# Designing a minibinder for a DUF1499 domain-containing protein

A methionine on a loop marks this site on the target, a bacterial DUF1499 domain-containing protein. Its flexible, nonpolar side chain lies against two helices of the starting minibinder, a chain of 71 residues.

Target sequence: MDTRMKITALFLMIALTGCTGKPPENLGVVRGKLSPCPESPNCVSSRSTDETHQIAPLKATLEDVRQALLKMKRVRIITENDTYIHAEFTSAVMRFVDDAEFLYDPDARLVHVRSASRLGRSDFGVNRKHIEAIRASLKTSPPAR

Starting binder: DEIEALIAQVEAILEQIDDPDIVEDVRLVILKIRQQREEAAGEEGEETERRRRAQIRMLRYMLRYLRRRLQ

Predicted starting complex, target first:
């Protein structure tokens, strides 16, 4: 009977998940829009206009974005439907998690984006890099059907 | 100090790592640790010491990870 072993294993699992953080409560679509970025610089959004947080939306369909995500390392699609995708990006060593969200706007024929880190304040441009990697992938993967 | 000694060991091993995703992640963590230390310069107390211990644990974890990668 090893109650101490079970408690030790639980604490180890909690310590490892400390780098991943918990999913934020502001994921999803509210009033047809992705949530705004907080003041911390570890977030980019296509709905933001300030230099720290702004990023261009993706000129693509949501299916194109889905296919790009499936080709990327350490990216996991968590939620998806006809207009929305939520994916987790996990860092290679420390397993920090960034949440990327994609919302298709059929009238504008573009995909709005939000990508934010769960923990810390500065991401040194990592969330912007996530979105720009997707943008680059879309340019080299034409819809050849 | 111990953090700078650990950083030096991590950076030395990192020169032998070919995976750019690993190199990028490790360098970002080092940048975050250095930024935290610069912002906390001159601060003392229990919270500062807890942050220091967490930074040491992270650096030691990265050392173990990188050493396994080279085997």
């Amino acid at each position: 009977m090893d109650t101490r072993m079970k408690i030790t294993a639980l604490f180890l699992m909690i310590a490892l998940t400390g780098c991943t953080g918990k999913p934020p409560e502001n994921l999803g679509v509210v009033r047809g829009k992705l949530s705004p970025c907080p003041e911390s610089p570890n977030c980019v959004s296509s709905r933001s206009t300030d230099e720290t947080h702004q990023i261009a939306p993706l000129k693509a369909t949501l299916e194109d974005v889905r296919q790009a995500l499936l080709k990327m390392k350490r990216v996991r699609i968590i939620t998806e439907n006809d207009t929305y995708i939520h994916a987790e990006f996990t860092s290679a060593v420390m397993r920090f998690v960034d949440d990327a969200e994609f919302l298709y706007d059929p009238d504008a024929r573009l995909v709005h984006v939000r990508s934010a880190s769960r923990l810390g304040r500065s991401d040194f441009g990592v969330n912007r890099k996530h979105i720009e990697a997707i943008r680059a992938s879309l340019k080299t993967s034409p819809p050849a059907r | 100090d111990e953090i700078e000694a650990l950083i030096a060991q991590v950076e030395a091993i990192l020169e032998q790592i070919d995976d750019p995703d690993i190199v990028e992640d490790v360098r970002l963590v080092i940048l975050k640790i250095r930024q935290q230390r610069e912002e906390a310069a001159g601060e003392e107390g229990e919270e500062t010491e807890r942050r220091r211990r967490a930074q040491i644990r992270m650096l030691r974890y990265m050392l173990r990870y990188l050493r396994r990668r080279l085997q």

That methionine is target Met94. Binder helix 3 covers it and neighbouring Val93, while helix 2 hydrogen-bonds to the loop's backbone and also reaches target Lys73, Arg74, Phe124, Val126 and Lys129.

All structures and binding changes here are computed, not measured. Each candidate adds mutations to the best binder so far, called the reference.

## Asp21→His + Leu31→Ile + Lys32→Arg

Binder Asp21 forms salt bridges with target Lys73 and Arg74, while Leu31 and Lys32 rest against target Phe124. On this prediction, the mutations would make binding much weaker. No reliable bound structure emerges. Histidine lacks the negative charge those bridges need, a plausible cause, though the other mutations may contribute.

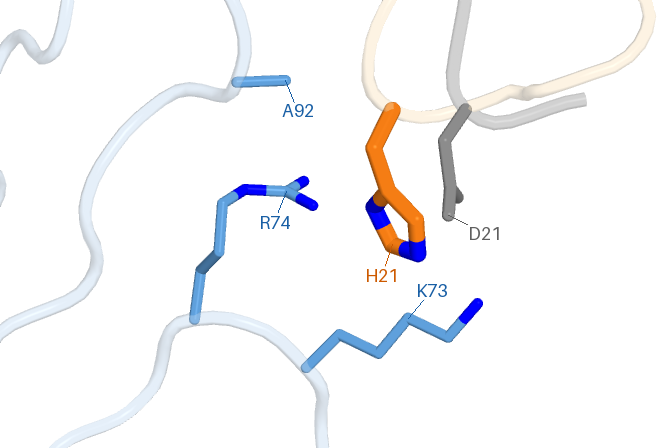
Asp21→His near target Lys73, Arg74 and Ala92, with the old side chain gray, the new one orange and target residues blue. Only one of the repeated predictions is pictured each time, with dashes for its possible hydrogen bonds; the discussion ignores those that don't recur across predictions.

## Leu31→Trp + Met58→Ile + Tyr65→Val

Binder Leu31, Met58 and Tyr65 touch target Phe124, Met94 and Val93, respectively. Against the reference, the predicted outcome is a large loss. The binder's placement is uncertain. All the replacements are hydrophobic, so shape may be the problem: tryptophan adds bulk, while isoleucine and valine shorten the reach of helix 3.

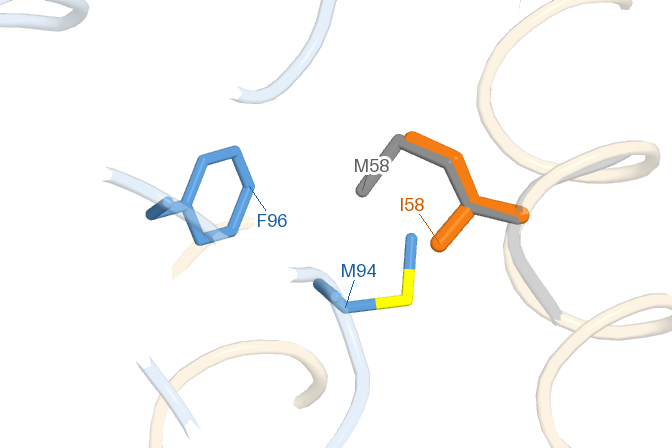
Met58→Ile, overlaid on the reference pose, near target Met94 and Phe96.

## Asp25→Pro + Leu28→Val + Tyr61→Gln

Binder Asp25 hydrogen-bonds to target Ser91 and the backbone of Ala92, Val93 and Met94. Binder Leu28 touches target Phe124 and Val126, and Tyr61 covers target Val93 and Met94. Following these mutations, the complex shows severely impaired binding in the prediction, with no dependable arrangement. Proline cannot reproduce aspartate's hydrogen bonds and may also distort helix 2.

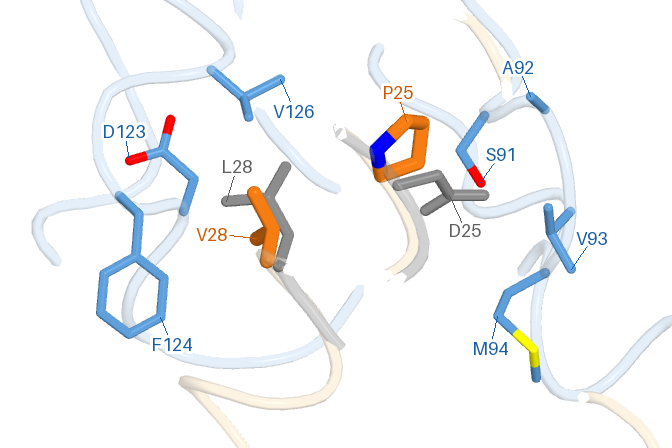
Asp25→Pro + Leu28→Val, overlaid on the reference pose, near target Ser91 to Met94, Phe124 and Val126.

## Ile22→Ala + Leu28→Val + Lys32→Met

Binder Ile22 touches target Val93, Leu28 spans target Phe124 and Val126, and Lys32 leans on target Phe124. Once these mutations are made, the binder is expected to grip more tightly than the reference. This candidate becomes the reference.

Met32 now reaches target Phe96, Val28 keeps target Val126, and Ala22 only grazes the loop. Elsewhere, binder Val26 meets target Val93 and Gln35 hydrogen-bonds to target Ser122. Uncharged methionine probably suits the aromatic surface better than lysine, although the credit cannot be divided among the mutations.

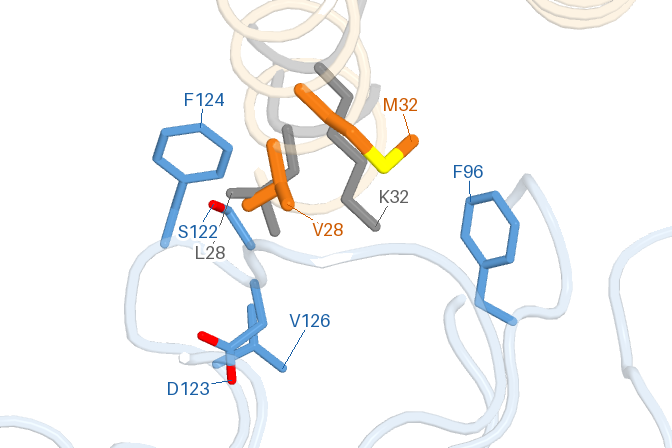
Leu28→Val + Lys32→Met near target Phe96, Ser122, Phe124 and Val126.

## Asp25→Trp + Gln35→Ser + Tyr61→Trp

Binder Asp25 bonds to the target's Met94 loop, Tyr61 lies against it, and Gln35 contacts target Ser122 and Phe124. Swap in these residues and the design ends up a much weaker binder in the model. No trustworthy complex results. Tryptophan at 25 probably crowds the loop while removing the carboxylate that bonded to it.

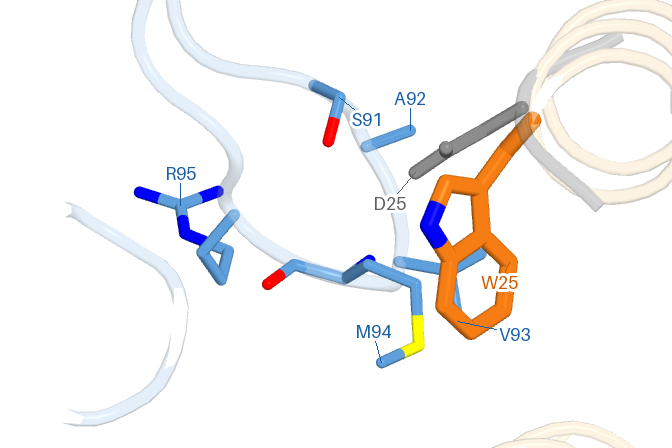
Asp25→Trp, overlaid on the reference pose, beside target Ser91 to Arg95.

## Asp21→Asn + Ala22→Met + Asp25→Ala

Binder Asp21 pairs with target Lys73 and Arg74, Ala22 brushes target Ala92 and Val93, and Asp25 bonds to the same loop. Calculations indicate that these mutations strongly disfavor complex formation. The new contacts are unresolved, but removing both carboxylates would sacrifice salt bridges and backbone hydrogen bonds together.

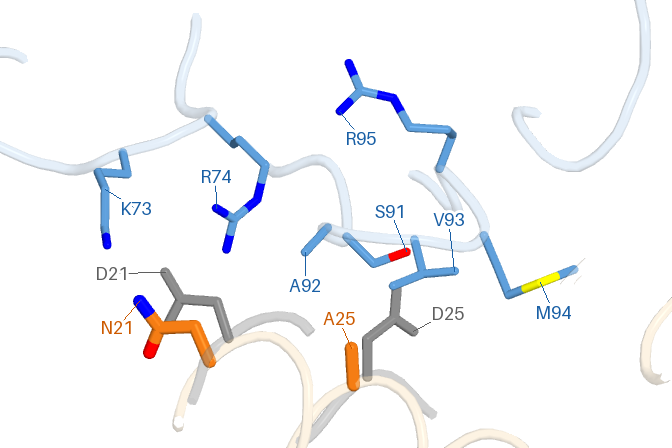
Asp21→Asn + Asp25→Ala, overlaid on the reference pose, near target Lys73, Arg74 and Ser91 to Arg95.

## Val28→Leu + Tyr61→Arg + Leu70→Ala

Binder Val28 touches target Val126, Tyr61 covers target Val93 and Met94, and Leu70 makes no lasting contact. As predicted here, the mutations would make binding far weaker. Leu28 keeps its partner and Ala70 still has none, but Arg61 only skims target Met94. Trading an aromatic cover for a charge over nonpolar residues is the likeliest cost.

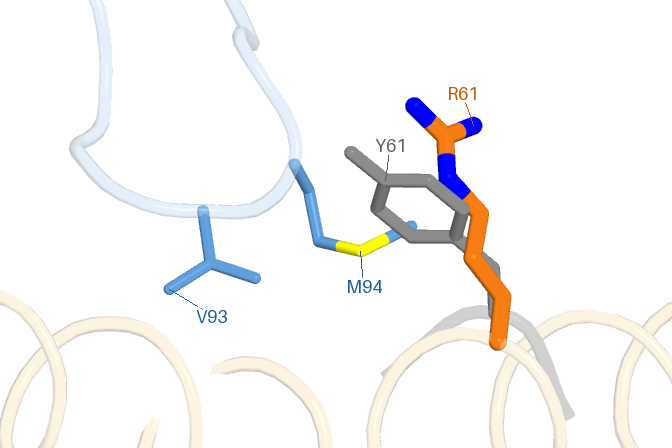
Tyr61→Arg beside target Val93 and Met94.

## Val26→Ala + Val28→Leu + Met32→Lys

Binder Val26, Val28 and Met32 meet target Val93, Val126 and Phe96, respectively. The computed outcome, relative to the reference, is a large loss.

Ala26 loses contact, and binder Gln35 loses its bond to target Ser122. Yet Leu28 and Lys32 keep their partners and add target Phe124, while binder Met58 and Met62 gain target Phe96 and Val93. These additions apparently cannot offset the losses or the return of a charge beside aromatic rings.

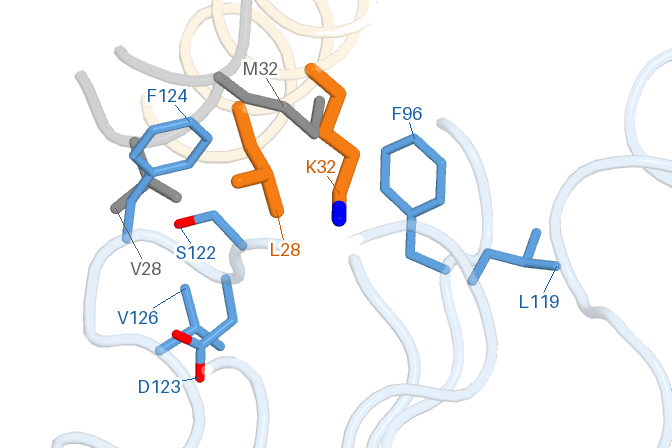
Val28→Leu + Met32→Lys near target Phe96, Ser122, Phe124 and Val126.

## Val28→Thr + Leu31→Ala + Met32→Lys

Binder Val28, Leu31 and Met32 lie against target Val126, Phe124 and Phe96, respectively. After these mutations, the modelled complex shows greatly impaired binding. Ala31 retains its contact, but Thr28 and Lys32 touch the target only lightly, and Lys32 misses target Phe96. Added polarity probably suits this nonpolar patch poorly.

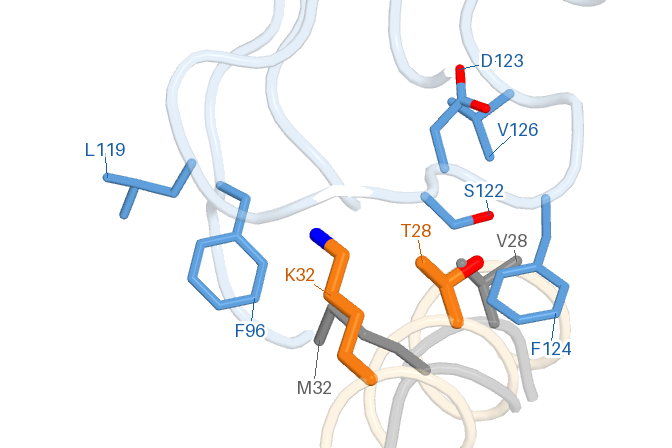
Val28→Thr + Met32→Lys near target Phe96, Leu119, Phe124 and Val126.

## Val29→Thr + Leu31→Ala + Met58→Tyr

Binder Val29 touches target Met94 and Phe96, Leu31 meets target Phe124, and Met58 meets target Met94. With these mutations made, the binder is predicted to hold the target more tightly than the reference does. All three carry forward into a new reference.

Thr29 and Ala31 preserve their contacts, while Tyr58 spans target Met94 and Cys19. Binder Asp25 now also nestles against target Met94, and Tyr61 hydrogen-bonds to the backbone of target Val93. The ring's wider reach and a closer fit around the loop may explain the gain. Leu31→Ala also appeared in the previous candidate, so its own effect remains unclear.

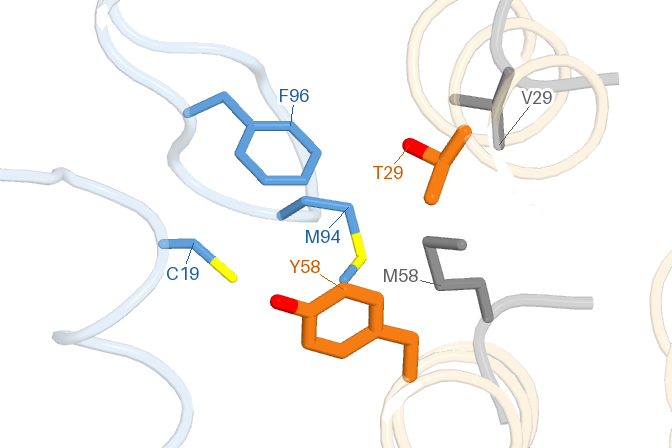
Val29→Thr + Met58→Tyr near target Cys19, Met94 and Phe96.

## Ala31→Leu + Gln36→Glu + Tyr58→Trp

Binder Ala31 touches target Phe124, Gln36 has no steady partner, and Tyr58 spans target Cys19 and Met94. Swap in these residues and the predicted result is a far weaker binder.

The binder shifts, with Trp58 meeting target Ala15 and Met94; positions 31 and 36 behave as before. Binder Met62 gains target Val93, but Tyr61 loses both packing and hydrogen bonding there, and Thr29 loses target Phe96. The larger ring may push the binder out of position.

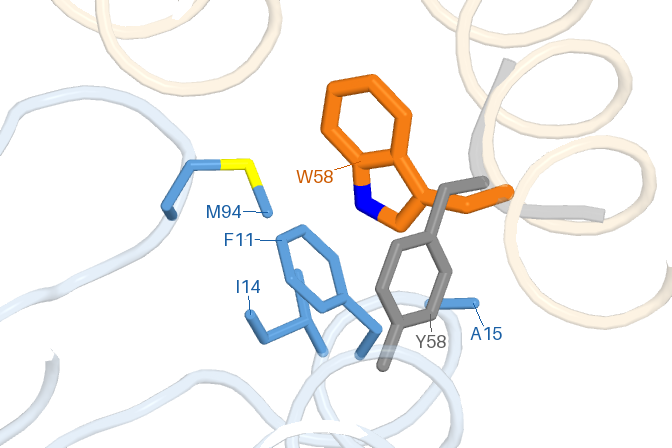
Tyr58→Trp, with the reference overlaid on the new pose, near target Phe11, Ile14, Ala15 and Met94.

## Tyr58→Asp + Met62→Phe + Tyr65→Ile

Binder Tyr58 touches target Cys19 and Met94, Met62 also meets that methionine, and Tyr65 covers target Val93. Calculations indicate that this combination strongly disfavors association. No convincing bound structure remains. A charge at 58 and reshaped neighbours plausibly spoil the hydrophobic face of helix 3.

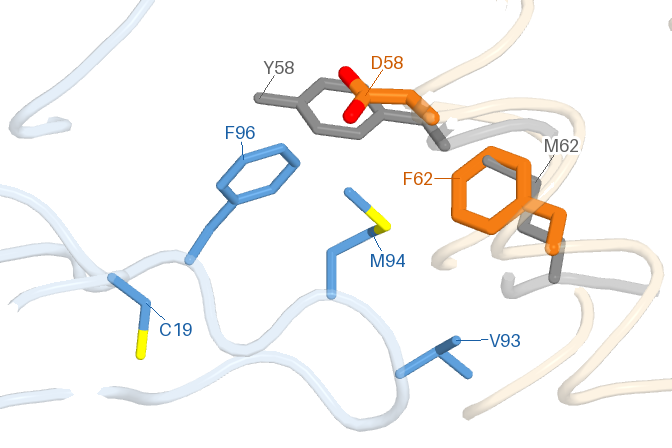
Tyr58→Asp + Met62→Phe near target Cys19, Val93, Met94 and Phe96.

## Asp25→Glu + Thr29→Ser + Gln35→Met

Binder Asp25 bonds to the target's Met94 loop, Thr29 touches target Met94 and Phe96, and Gln35 contacts target Ser122 and Phe124. On this prediction, the mutations would weaken binding greatly.

Glu25 keeps the hydrogen bonds, but Ser29 loses contact and Met35 retains only target Phe124. Binder Val28 trades target Val126 for Phe124, while Met32 and Tyr58 lose target Phe96 and Cys19. The longer acid may preserve its bonds at the expense of nearby packing.

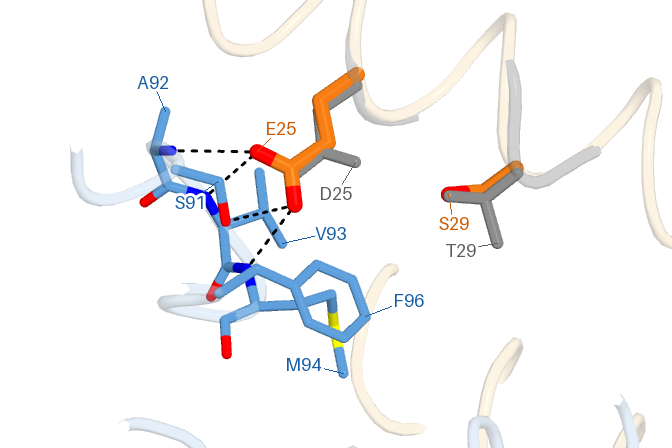
Asp25→Glu + Thr29→Ser, with the reference overlaid on the new pose, near target Ser91 to Met94 and Phe96.

## Asp21→Arg + Met32→Arg + Tyr61→Phe

Binder Asp21 pairs with target Lys73 and Arg74, Met32 touches target Phe96 and Phe124, and Tyr61 covers the loop and bonds to target Val93. The predicted outcome against the reference is a heavy loss, with no clear bound position. Arg21 probably repels the target's positive pair, Arg32 brings charge to a nonpolar patch, and Phe61 lacks the bonding hydroxyl.

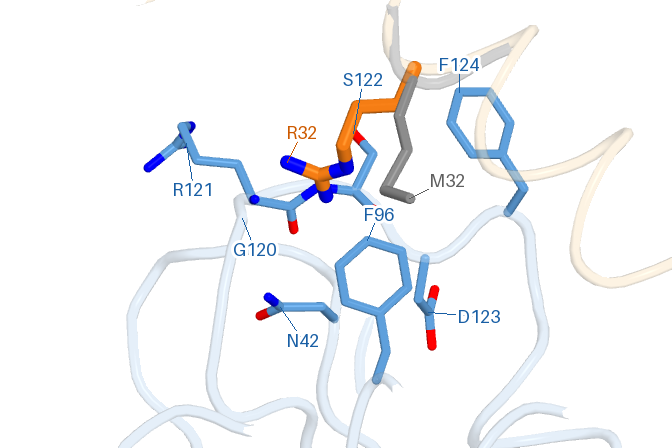
Met32→Arg, overlaid on the reference pose, near target Phe96 and Gly120 to Phe124.

## Glu24→Asp + Asp25→Glu + Tyr65→Phe

Binder Glu24 forms a salt bridge with target Lys129, Asp25 bonds to the target's Met94 loop, and Tyr65 touches target Val93. Following these mutations, the complex shows sharply impaired computed binding.

Glu25 and Phe65 keep their partners, but Asp24 loses its own, probably through shorter reach. Binder Val26 and Thr29 also lose their packing. Again, glutamate at 25 accompanies intact hydrogen bonds and a poorer surrounding fit.

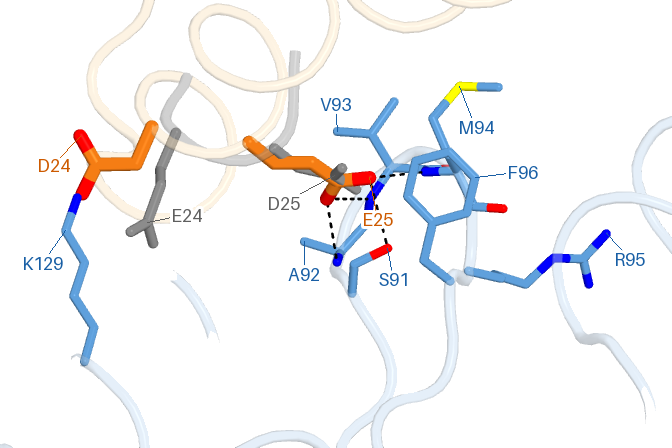
Glu24→Asp + Asp25→Glu near target Ser91 to Phe96 and Lys129.

## Asp21→Trp + Asp25→Val + Tyr65→Trp

Binder Asp21 bridges to target Lys73 and Arg74, Asp25 bonds to the target's Met94 loop, and Tyr65 rests on target Val93. Swap in these residues and the design is expected to be a much weaker binder. Its placement is unreliable, probably because hydrophobic side chains cannot replace either aspartate's polar interactions.

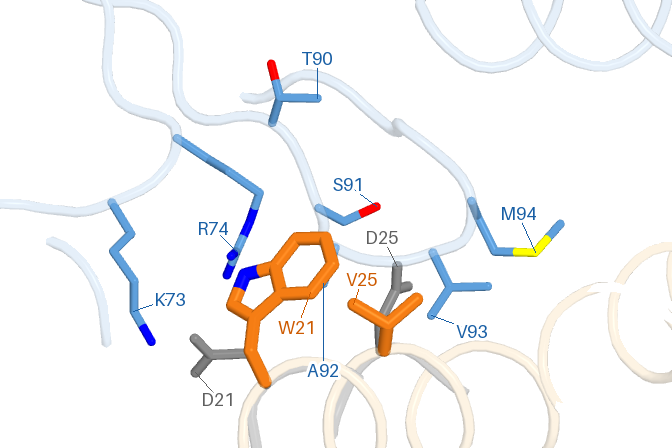
Asp21→Trp + Asp25→Val, overlaid on the reference pose, near target Lys73, Arg74 and Thr90 to Met94.

## Ala22→Gly + Asp25→Asn + Tyr61→Lys

Binder Ala22 brushes the target's Met94 loop, while Asp25 and Tyr61 both press against it and hydrogen-bond to it. Calculations indicate that the mutations strongly disfavor the complex, leaving its geometry uncertain. Asparagine keeps aspartate's size without its charge, which may matter, but glycine could also loosen the helix and lysine removes an aromatic ring.

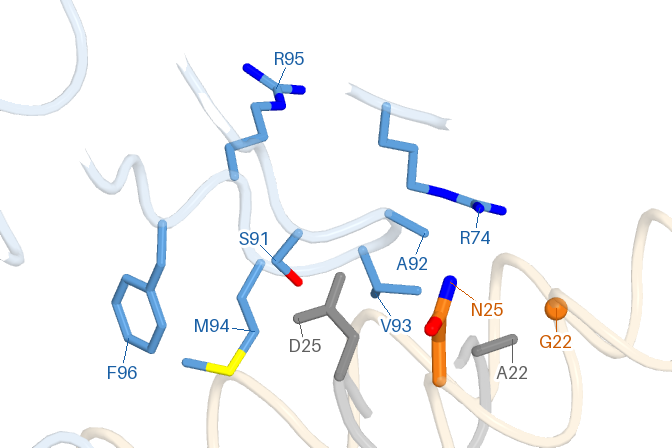
Ala22→Gly + Asp25→Asn near target Arg74 and Ser91 to Phe96.

## What this target wants from a binder

The best design combines Ile22→Ala + Leu28→Val + Lys32→Met with Val29→Thr + Leu31→Ala + Met58→Tyr. It is predicted to bind far better than the start, through a confidently modelled interface.

Final binder: DEIEALIAQVEAILEQIDDPDAVEDVRVTIAMIRQQREEAAGEEGEETERRRRAQIRYLRYMLRYLRRRLQ

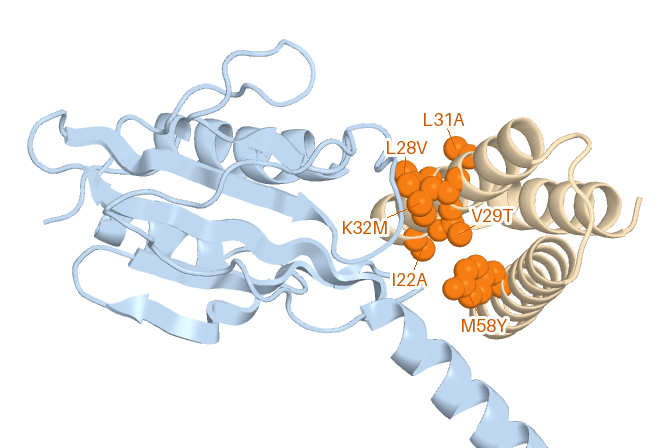
The final complex, with the target pale blue, the binder pale orange and side chains that differ from the start as orange spheres.

Because every candidate combines mutations, preferences at single positions are inferences. On binder helix 2, the predictions favor Asp25 bonding to target Ser91 and the backbone of Ala92 to Met94. Every candidate replacing it fares far worse, even with glutamate or asparagine. They also favor acids that reach the target's positive charges: Asp21 for target Lys73 and Arg74, and Glu24 for target Lys129.

Further along that helix, the favored side chains are uncharged and modest in size. Val26 and Val28 meet target Val93 and Val126, Thr29 meets target Met94 and Phe96, and Met32 spans target Phe96 and Phe124. Alanine suffices at 31, and Gln35 supplies a hydrogen bond to target Ser122.

On helix 3, the predictions favor Tyr58, Tyr61, Met62 and Tyr65 covering target Val93 and Met94, with Tyr58 extending to target Cys19 and Tyr61 bonding to the loop backbone. They disfavor combinations that remove or resize the interface acids, put charge at binder positions 32, 58 or 61, or introduce tryptophan at the contact positions tried.